Q: What is the target?

A: It is a Nocardia protein containing a centromere-binding ParB C-terminal domain, and the sequence may cover just one domain. The site combines an arginine-rich N-terminal loop, a helix face and the mixed-charge loop following that helix.

Q: Here is the target: MGDRAERGARRPKRPADSTDILLSLPTELSERLESVIAYTYPHTGVKTKQQFIRAAILRACAEHEARFNDGDRWPAVPKPKGT

And the starting antibody Fv: VH: QVQLQESGPGLVKPSETLSLTCTVSGGPIISRDDYLGWIRQPPGKGLEWIGSIDDLELPLYNPSLKSRVTISVDTSKNQFSLKMNSMTAADTAVYYCARGGHLLNEEGRRSWNPYFDYWGQGTLVTVSS VL: QSALTQPPSVSGAPGQRVAISCTGSSANIGKRSYVHWYQQLPRTAPKLLIYGNSNRPSGVPDRFSGSQSGTSASLVITGLQPEDEADYFCQSRDLSLLALVFGTGTKVTVL

The predicted pose of the binder on its target:
Amino acid sequence: MGDRAERGARRPKRPADSTDILLSLPTELSERLESVIAYTYPHTGVKTKQQFIRAAILRACAEHEARFNDGDRWPAVPKPKGT
Amino acid sequence: QVQLQESGPGLVKPSETLSLTCTVSGGPIISRDDYLGWIRQPPGKGLEWIGSIDDLELPLYNPSLKSRVTISVDTSKNQFSLKMNSMTAADTAVYYCARGGHLLNEEGRRSWNPYFDYWGQGTLVTVSS
Amino acid sequence: QSALTQPPSVSGAPGQRVAISCTGSSANIGKRSYVHWYQQLPRTAPKLLIYGNSNRPSGVPDRFSGSQSGTSASLVITGLQPEDEADYFCQSRDLSLLALVFGTGTKVTVL
């Protein structure tokens, strides 16, 4: 316990390390998202829905890990068969 | 060997914005488990964490500075940067960039307890008219 | 956000043992909140000395050791040597703020 992650021995991220998520939003929320991005871009540097959503998910995950798992990652969820 | 070097102006006028860049050499700027940070030290005083950014580019900031700090990464240049608005004399300090990582828990998963094992030389930023 | 409390200075003669305390709260030391230590030699950048309460990185002499109990941590230097004269900082997290916190710093003087 307390071990650090090895540095310099880690393999670089490859493009195949990403997945796509199809997200359906109510039209009003989607329009709101587009407006927020457009009007805040000069302050934040966030230009796209993908950037915005990634940042929101990352923040939410970190907050849940902090509140419910003492800042630790959870184990991967076992993948369902055939889904 | 991984090395970090701060660059930017050594003198900033009050109310202006500080902009510093840290260039990482000897390896990629961001790999899995990398944690990049900015830390400052007023002359003769202790260390203060300004903010950090992780390998997925989530920035976190010292709550007392959050309203005026932005940290970002430019992987194409192997650089990460600090912008700090509304500088005052109290912001005079040596500014360090640093790189480190997280601990692993007993099951081998990331545990958010960041540390910094590579530091730049530091750059003195003086805020004066 | 509160800093971790350290004594401003400690001193010892060569060969002696000195200990540096790092006092926090349940928000930042203990359970799964770990303490790291940094040595800062005069006019240099900090260097990681101890991580995860008690682990020494490669190249750090075994006369440096760290421990944690309750909401406090301790760095011990045995066999104190002149080159150990430096400032020492502890660092942990505040999980409720997702923030990092440094200690106030301790100057070690070798007499």

How should I read the results?

A: All structures and binding effects here are computed, not measured. Numbering runs sequentially along each chain, and each trial modifies the incumbent, the best design so far.

Q: What about VL tyrosine 34 to aspartate with VL leucine 95 to isoleucine?

A: Tyr34 rests on target Met1, and Leu95 on target Ala66, Asp70 and Gly71. The pair ranks far worse, so the starting design stays. No reliable pose emerges; either substitution might disrupt packing.

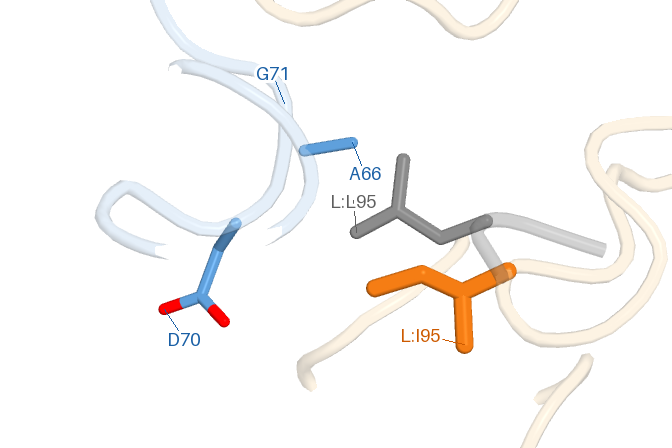
VL leucine 95 to isoleucine, overlaid on the earlier pose, with the old side chain gray, the new orange, and target Ala66, Asp70 and Gly71 blue. Dashes in these pictures mark polar contacts in a single prediction; some don't hold up in repeat predictions, and the text doesn't count them.

Q: VH arginine 32 to glutamate with VH leucine 60 to tyrosine?

A: Neither original residue has a steady target contact. Predicted affinity rises, and both substitutions enter the incumbent. Glu32 grazes target Lys13, Tyr60 grazes target Arg59 and Ala62, and VH Trp112 gains packing on target Gly71. Less positive charge may suit the basic loop, though neither substitution is isolated.

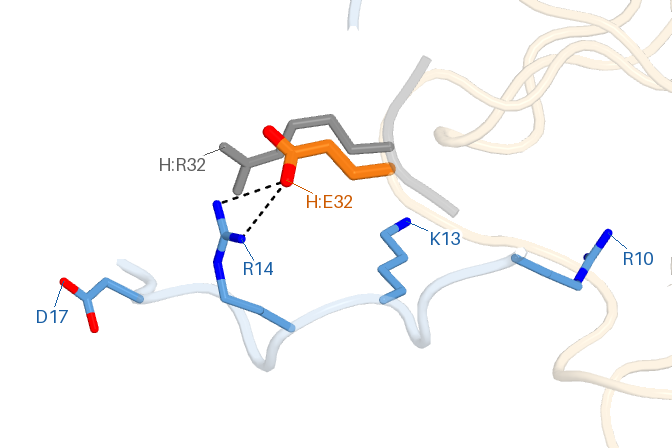
VH arginine 32 to glutamate, with target Arg10, Lys13, Arg14 and Asp17.

Q: VH serine 31 to arginine with VH leucine 104 to tryptophan?

A: Ser31 skims target Arg10 through Lys13, and Leu104 brushes target Ala5. This is expected to hurt. Arg31 lies against target Arg10 and Trp104 against target Arg4 and Arg7, but VH Asn105 loses packing on target Asp72, perhaps outweighing those gains.

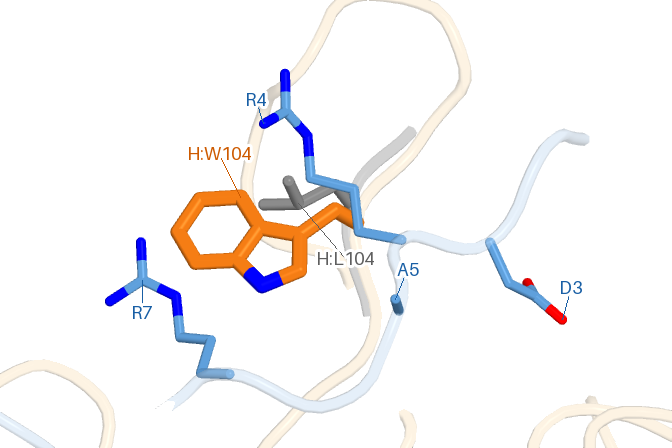
VH leucine 104 to tryptophan, with target Asp3, Arg4, Ala5 and Arg7.

Q: And VH leucine 104 to tryptophan with VL glycine 52 to glutamine?

A: Leu104 again brushes target Ala5, while Gly52 has no regular partner. The variant ranks worse. Trp104 now meets target Arg11, and Gln52 just reaches target Gly2. Two setbacks with different tryptophan contacts suggest that the bulky ring fits poorly, although it never appears alone.

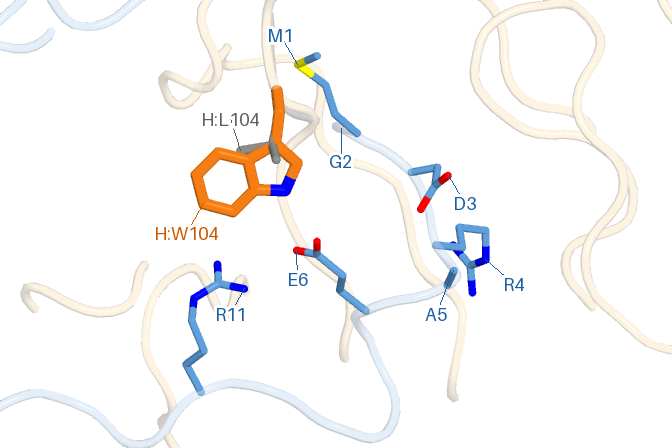
VH leucine 104 to tryptophan, with target Met1 through Glu6 and Arg11.

Q: How about VH tryptophan 112 to tyrosine with VL asparagine 55 to histidine?

A: Trp112 packs against target Gly71, and their backbones hydrogen-bond; Asn55 has no lasting contact. Predicted affinity is about unchanged, so the incumbent stays. Tyr112 preserves those interactions, and His55 grazes target Ala5. Another aromatic ring apparently serves at 112.

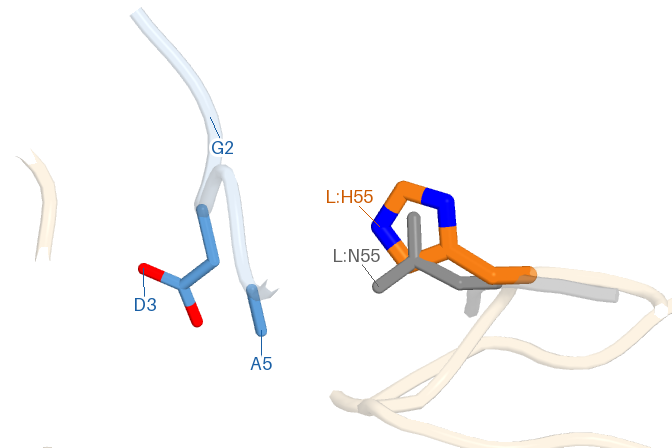
VL asparagine 55 to histidine, with target Gly2, Asp3 and Ala5.

Q: VH leucine 58 to valine with VH arginine 110 to glutamine?

A: VH Leu58 sits on target Leu58 and Arg59. Arg110 lies against target Arg73 despite their like charges, with their backbones hydrogen-bonded. Predicted affinity falls sharply. Gln110 keeps those contacts and adds hydrogen bonding, but Val58 loses target Arg59, and VH Asp55 loses its backbone bond to target Lys13. Valine may be too short to cover the helix.

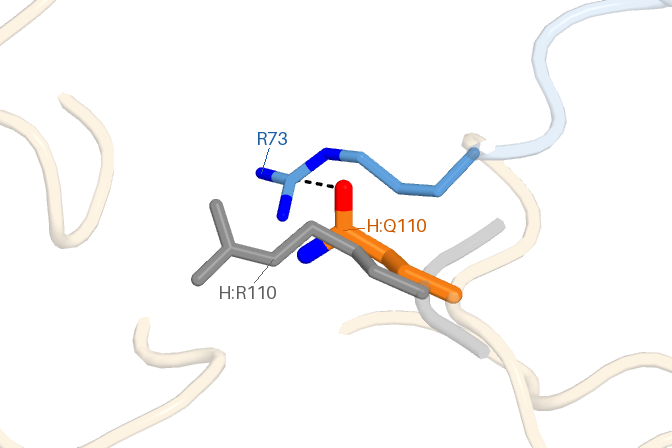
VH arginine 110 to glutamine, with target Arg73.

Q: VH leucine 58 to glutamate with VH asparagine 105 to histidine?

A: VH Leu58 covers that helix patch, while Asn105 packs against and hydrogen-bonds to target Asp72. This ranks far worse, with no dependable pose. Charge may spoil the helix packing, or histidine may fit poorly against the aspartate.

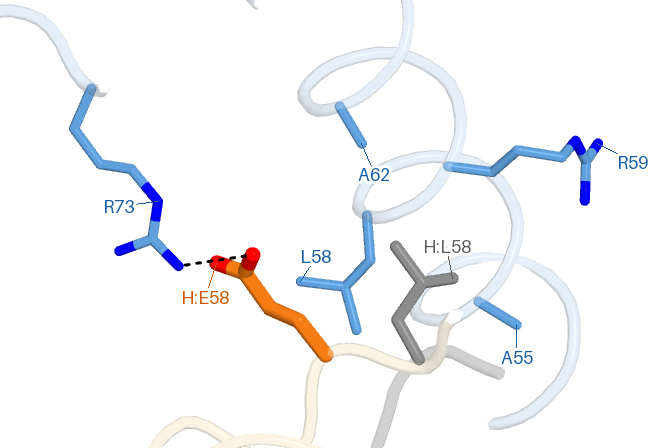
VH leucine 58 to glutamate, with target Ala55, Leu58, Arg59 and Ala62.

Q: What of VH aspartate 55 to tyrosine with VL proline 57 to aspartate?

A: Asp55 hydrogen-bonds through its backbone to target Lys13; Pro57 has no steady partner. The pair is predicted to weaken binding. The pose shifts, Tyr55 holds no contact, and VL Leu98 leaves target Glu63. New salt bridges, from VL Asp57 to target Arg10 and VH Asp33 to target Arg11, apparently cannot compensate.

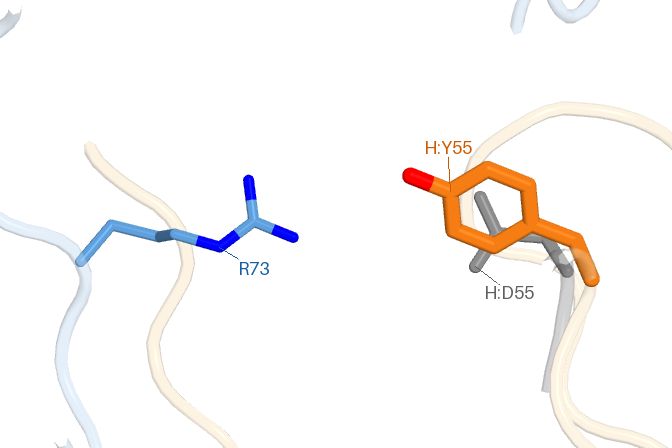
VH aspartate 55 to tyrosine, with target Arg73 and the old binder overlaid on the new pose.

Q: VH serine 31 to arginine with VH glycine 101 to serine?

A: Ser31 skims target Arg10 through Lys13, and Gly101 touches nothing consistently. The ranking hardly moves, and neither is kept. Arg31 packs against target Arg10 and Arg11, while Ser101 brushes Arg10. Charge repulsion may offset the added packing.

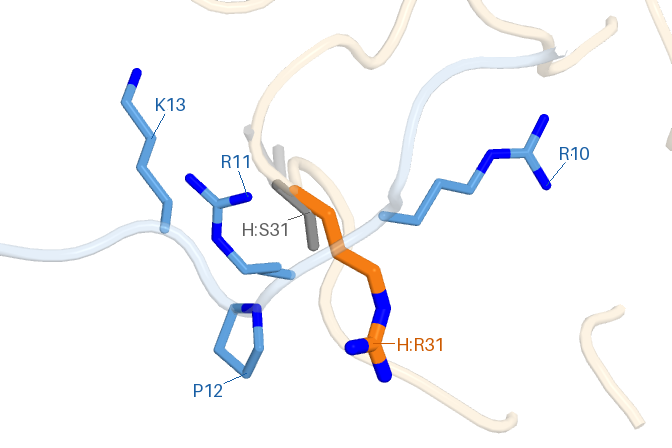
VH serine 31 to arginine, with target Arg10 through Lys13.

Q: VH tryptophan 112 to tyrosine with VL arginine 93 to tyrosine?

A: Trp112 holds target Gly71, and Arg93 hydrogen-bonds to the backbone of target Asp70. This is expected to hurt badly, and the pose is uncertain. Since Tyr112 is tolerated in its earlier pairing, losing Arg93 is the likelier cause.

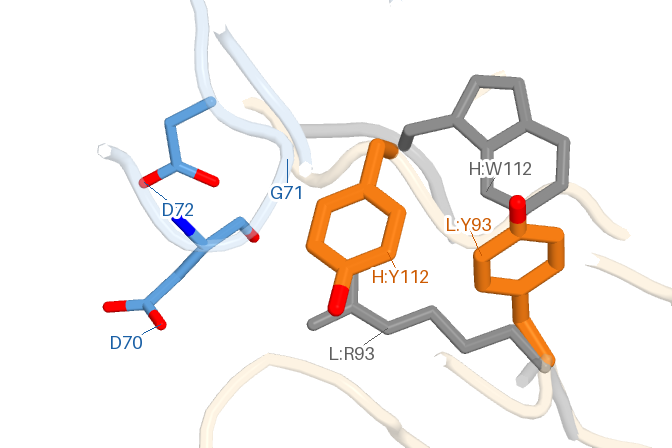
VH tryptophan 112 to tyrosine and VL arginine 93 to tyrosine, overlaid on the earlier pose with target Asp70, Gly71 and Asp72.

Q: VH glutamate 32 to arginine with VL tyrosine 34 to arginine?

A: Glu32 grazes target Lys13, and Tyr34 target Met1 and Gly2. The result is roughly a tie, leaving the incumbent in place. VH Arg32 bonds backbone to backbone with target Ala9, while Arg34 finds no steady partner. VH Asp55 trades its bond to target Lys13 for a salt bridge with Arg11, so gains and losses may cancel.

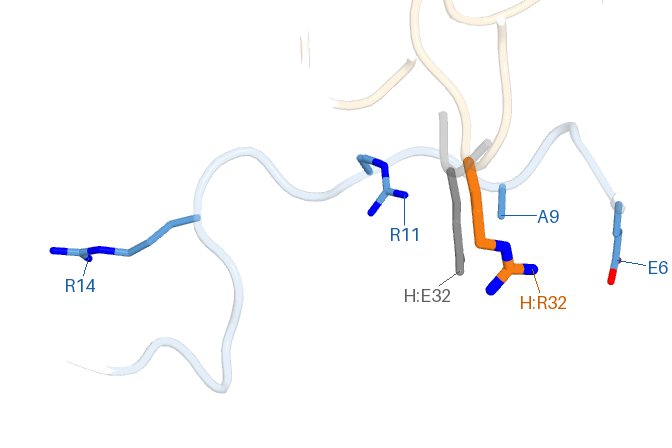
VH glutamate 32 to arginine, with target Glu6, Ala9, Arg11 and Arg14.

Q: How about VH glycine 100 to asparagine with VL leucine 98 to arginine?

A: Gly100 has no stable contact, whereas Leu98 covers target Ala62, Glu63 and Ala66. Predicted affinity falls steeply. In a different pose, Asn100 remains unengaged and Arg98 only skims target Ala66 and Asp70. The alanine patch probably favors a nonpolar partner.

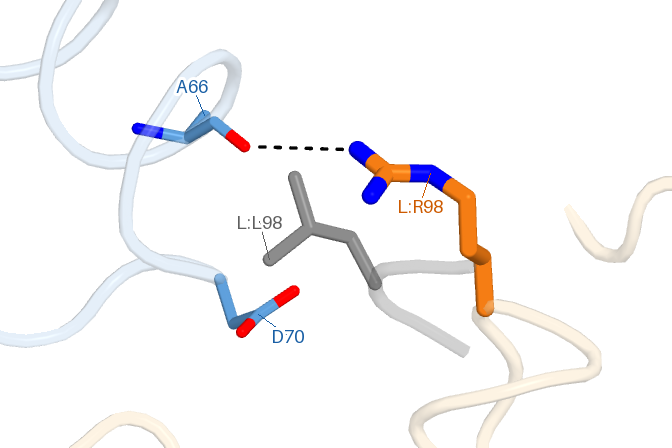
VL leucine 98 to arginine, with target Ala66 and Asp70 and the old binder overlaid on the new pose.

Q: VH tryptophan 112 to asparagine with VL arginine 32 to valine?

A: Trp112 holds target Gly71; VL Arg32 lies on target Asp70 and forms a salt bridge with Asp72. The pair ranks far worse and yields no trustworthy pose. Removing both ring and charge plausibly loosens the hold on this loop.

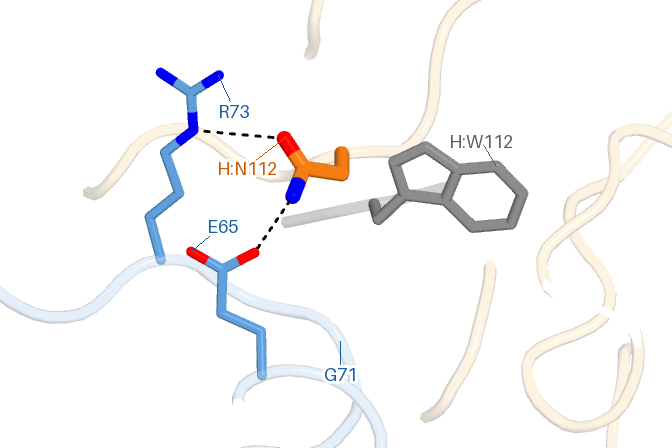
VH tryptophan 112 to asparagine, with target Glu65, Gly71 and Arg73.

Q: VH leucine 103 to phenylalanine with VH leucine 104 to glycine?

A: Leu103 lacks a steady contact, and Leu104 brushes target Ala5. This is predicted to weaken binding greatly, with no reliable pose. Such light contacts do not explain it; glycine might make the binder's loop too flexible.

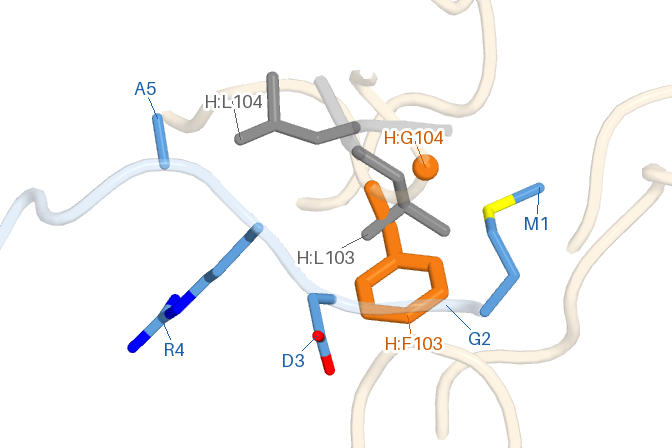
VH leucine 103 to phenylalanine and leucine 104 to glycine, overlaid on the earlier pose with target Met1 through Ala5.

Q: VH leucine 56 to aspartate with VL arginine 32 to lysine?

A: Leu56 rests on target Leu58, and VL Arg32 engages target Asp70 and Asp72. The pair ranks better and becomes the incumbent. Asp56 keeps the packing and adds a salt bridge to target Lys13, while Lys32 preserves the arginine's contacts. The new bridge is a plausible reason, even though VH Pro59 loses its backbone bond to target Arg59.

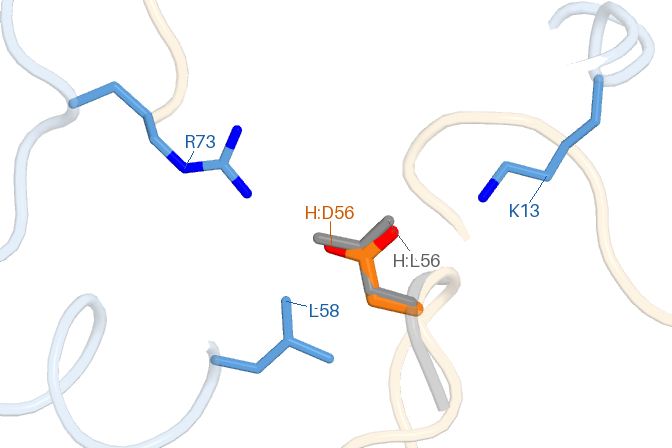
VH leucine 56 to aspartate, with target Lys13, Leu58 and Arg73.

Q: Which design is best overall?

A: This incumbent: VH: QVQLQESGPGLVKPSETLSLTCTVSGGPIISEDDYLGWIRQPPGKGLEWIGSIDDDELPYYNPSLKSRVTISVDTSKNQFSLKMNSMTAADTAVYYCARGGHLLNEEGRRSWNPYFDYWGQGTLVTVSS VL: QSALTQPPSVSGAPGQRVAISCTGSSANIGKKSYVHWYQQLPRTAPKLLIYGNSNRPSGVPDRFSGSQSGTSASLVITGLQPEDEADYFCQSRDLSLLALVFGTGTKVTVL

It carries VH Glu32, Asp56 and Tyr60 plus VL Lys32. It ranks far better than the start, with a moderately confident predicted interface.

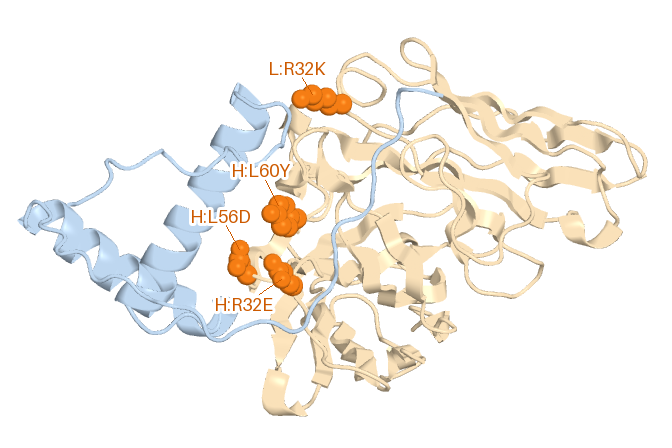
The final complex, with the target pale blue, the binder pale orange and the substituted side chains as orange spheres.

Q: What does this target want from a binder?

A: The predictions favor leucines against the helix, at VH 58 and VL 95 and 98. For the target's Asp70 to Arg73 loop, they favor a positive side chain at VL 32, arginine at VL 93, an aromatic at VH 112, and hydrogen bonding from VH Asn105, Ser111 and the Arg110 backbone.

The basic N-terminal loop appears to suit acidic partners such as VH Asp56 and Asp117, though its contacts shift between models. With the caution that all substitutions come in pairs, the predictions argue against shortening or charging the helix-facing leucines, placing tryptophan or glycine at VH 104, and removing the positive charges facing target Asp70 and Asp72.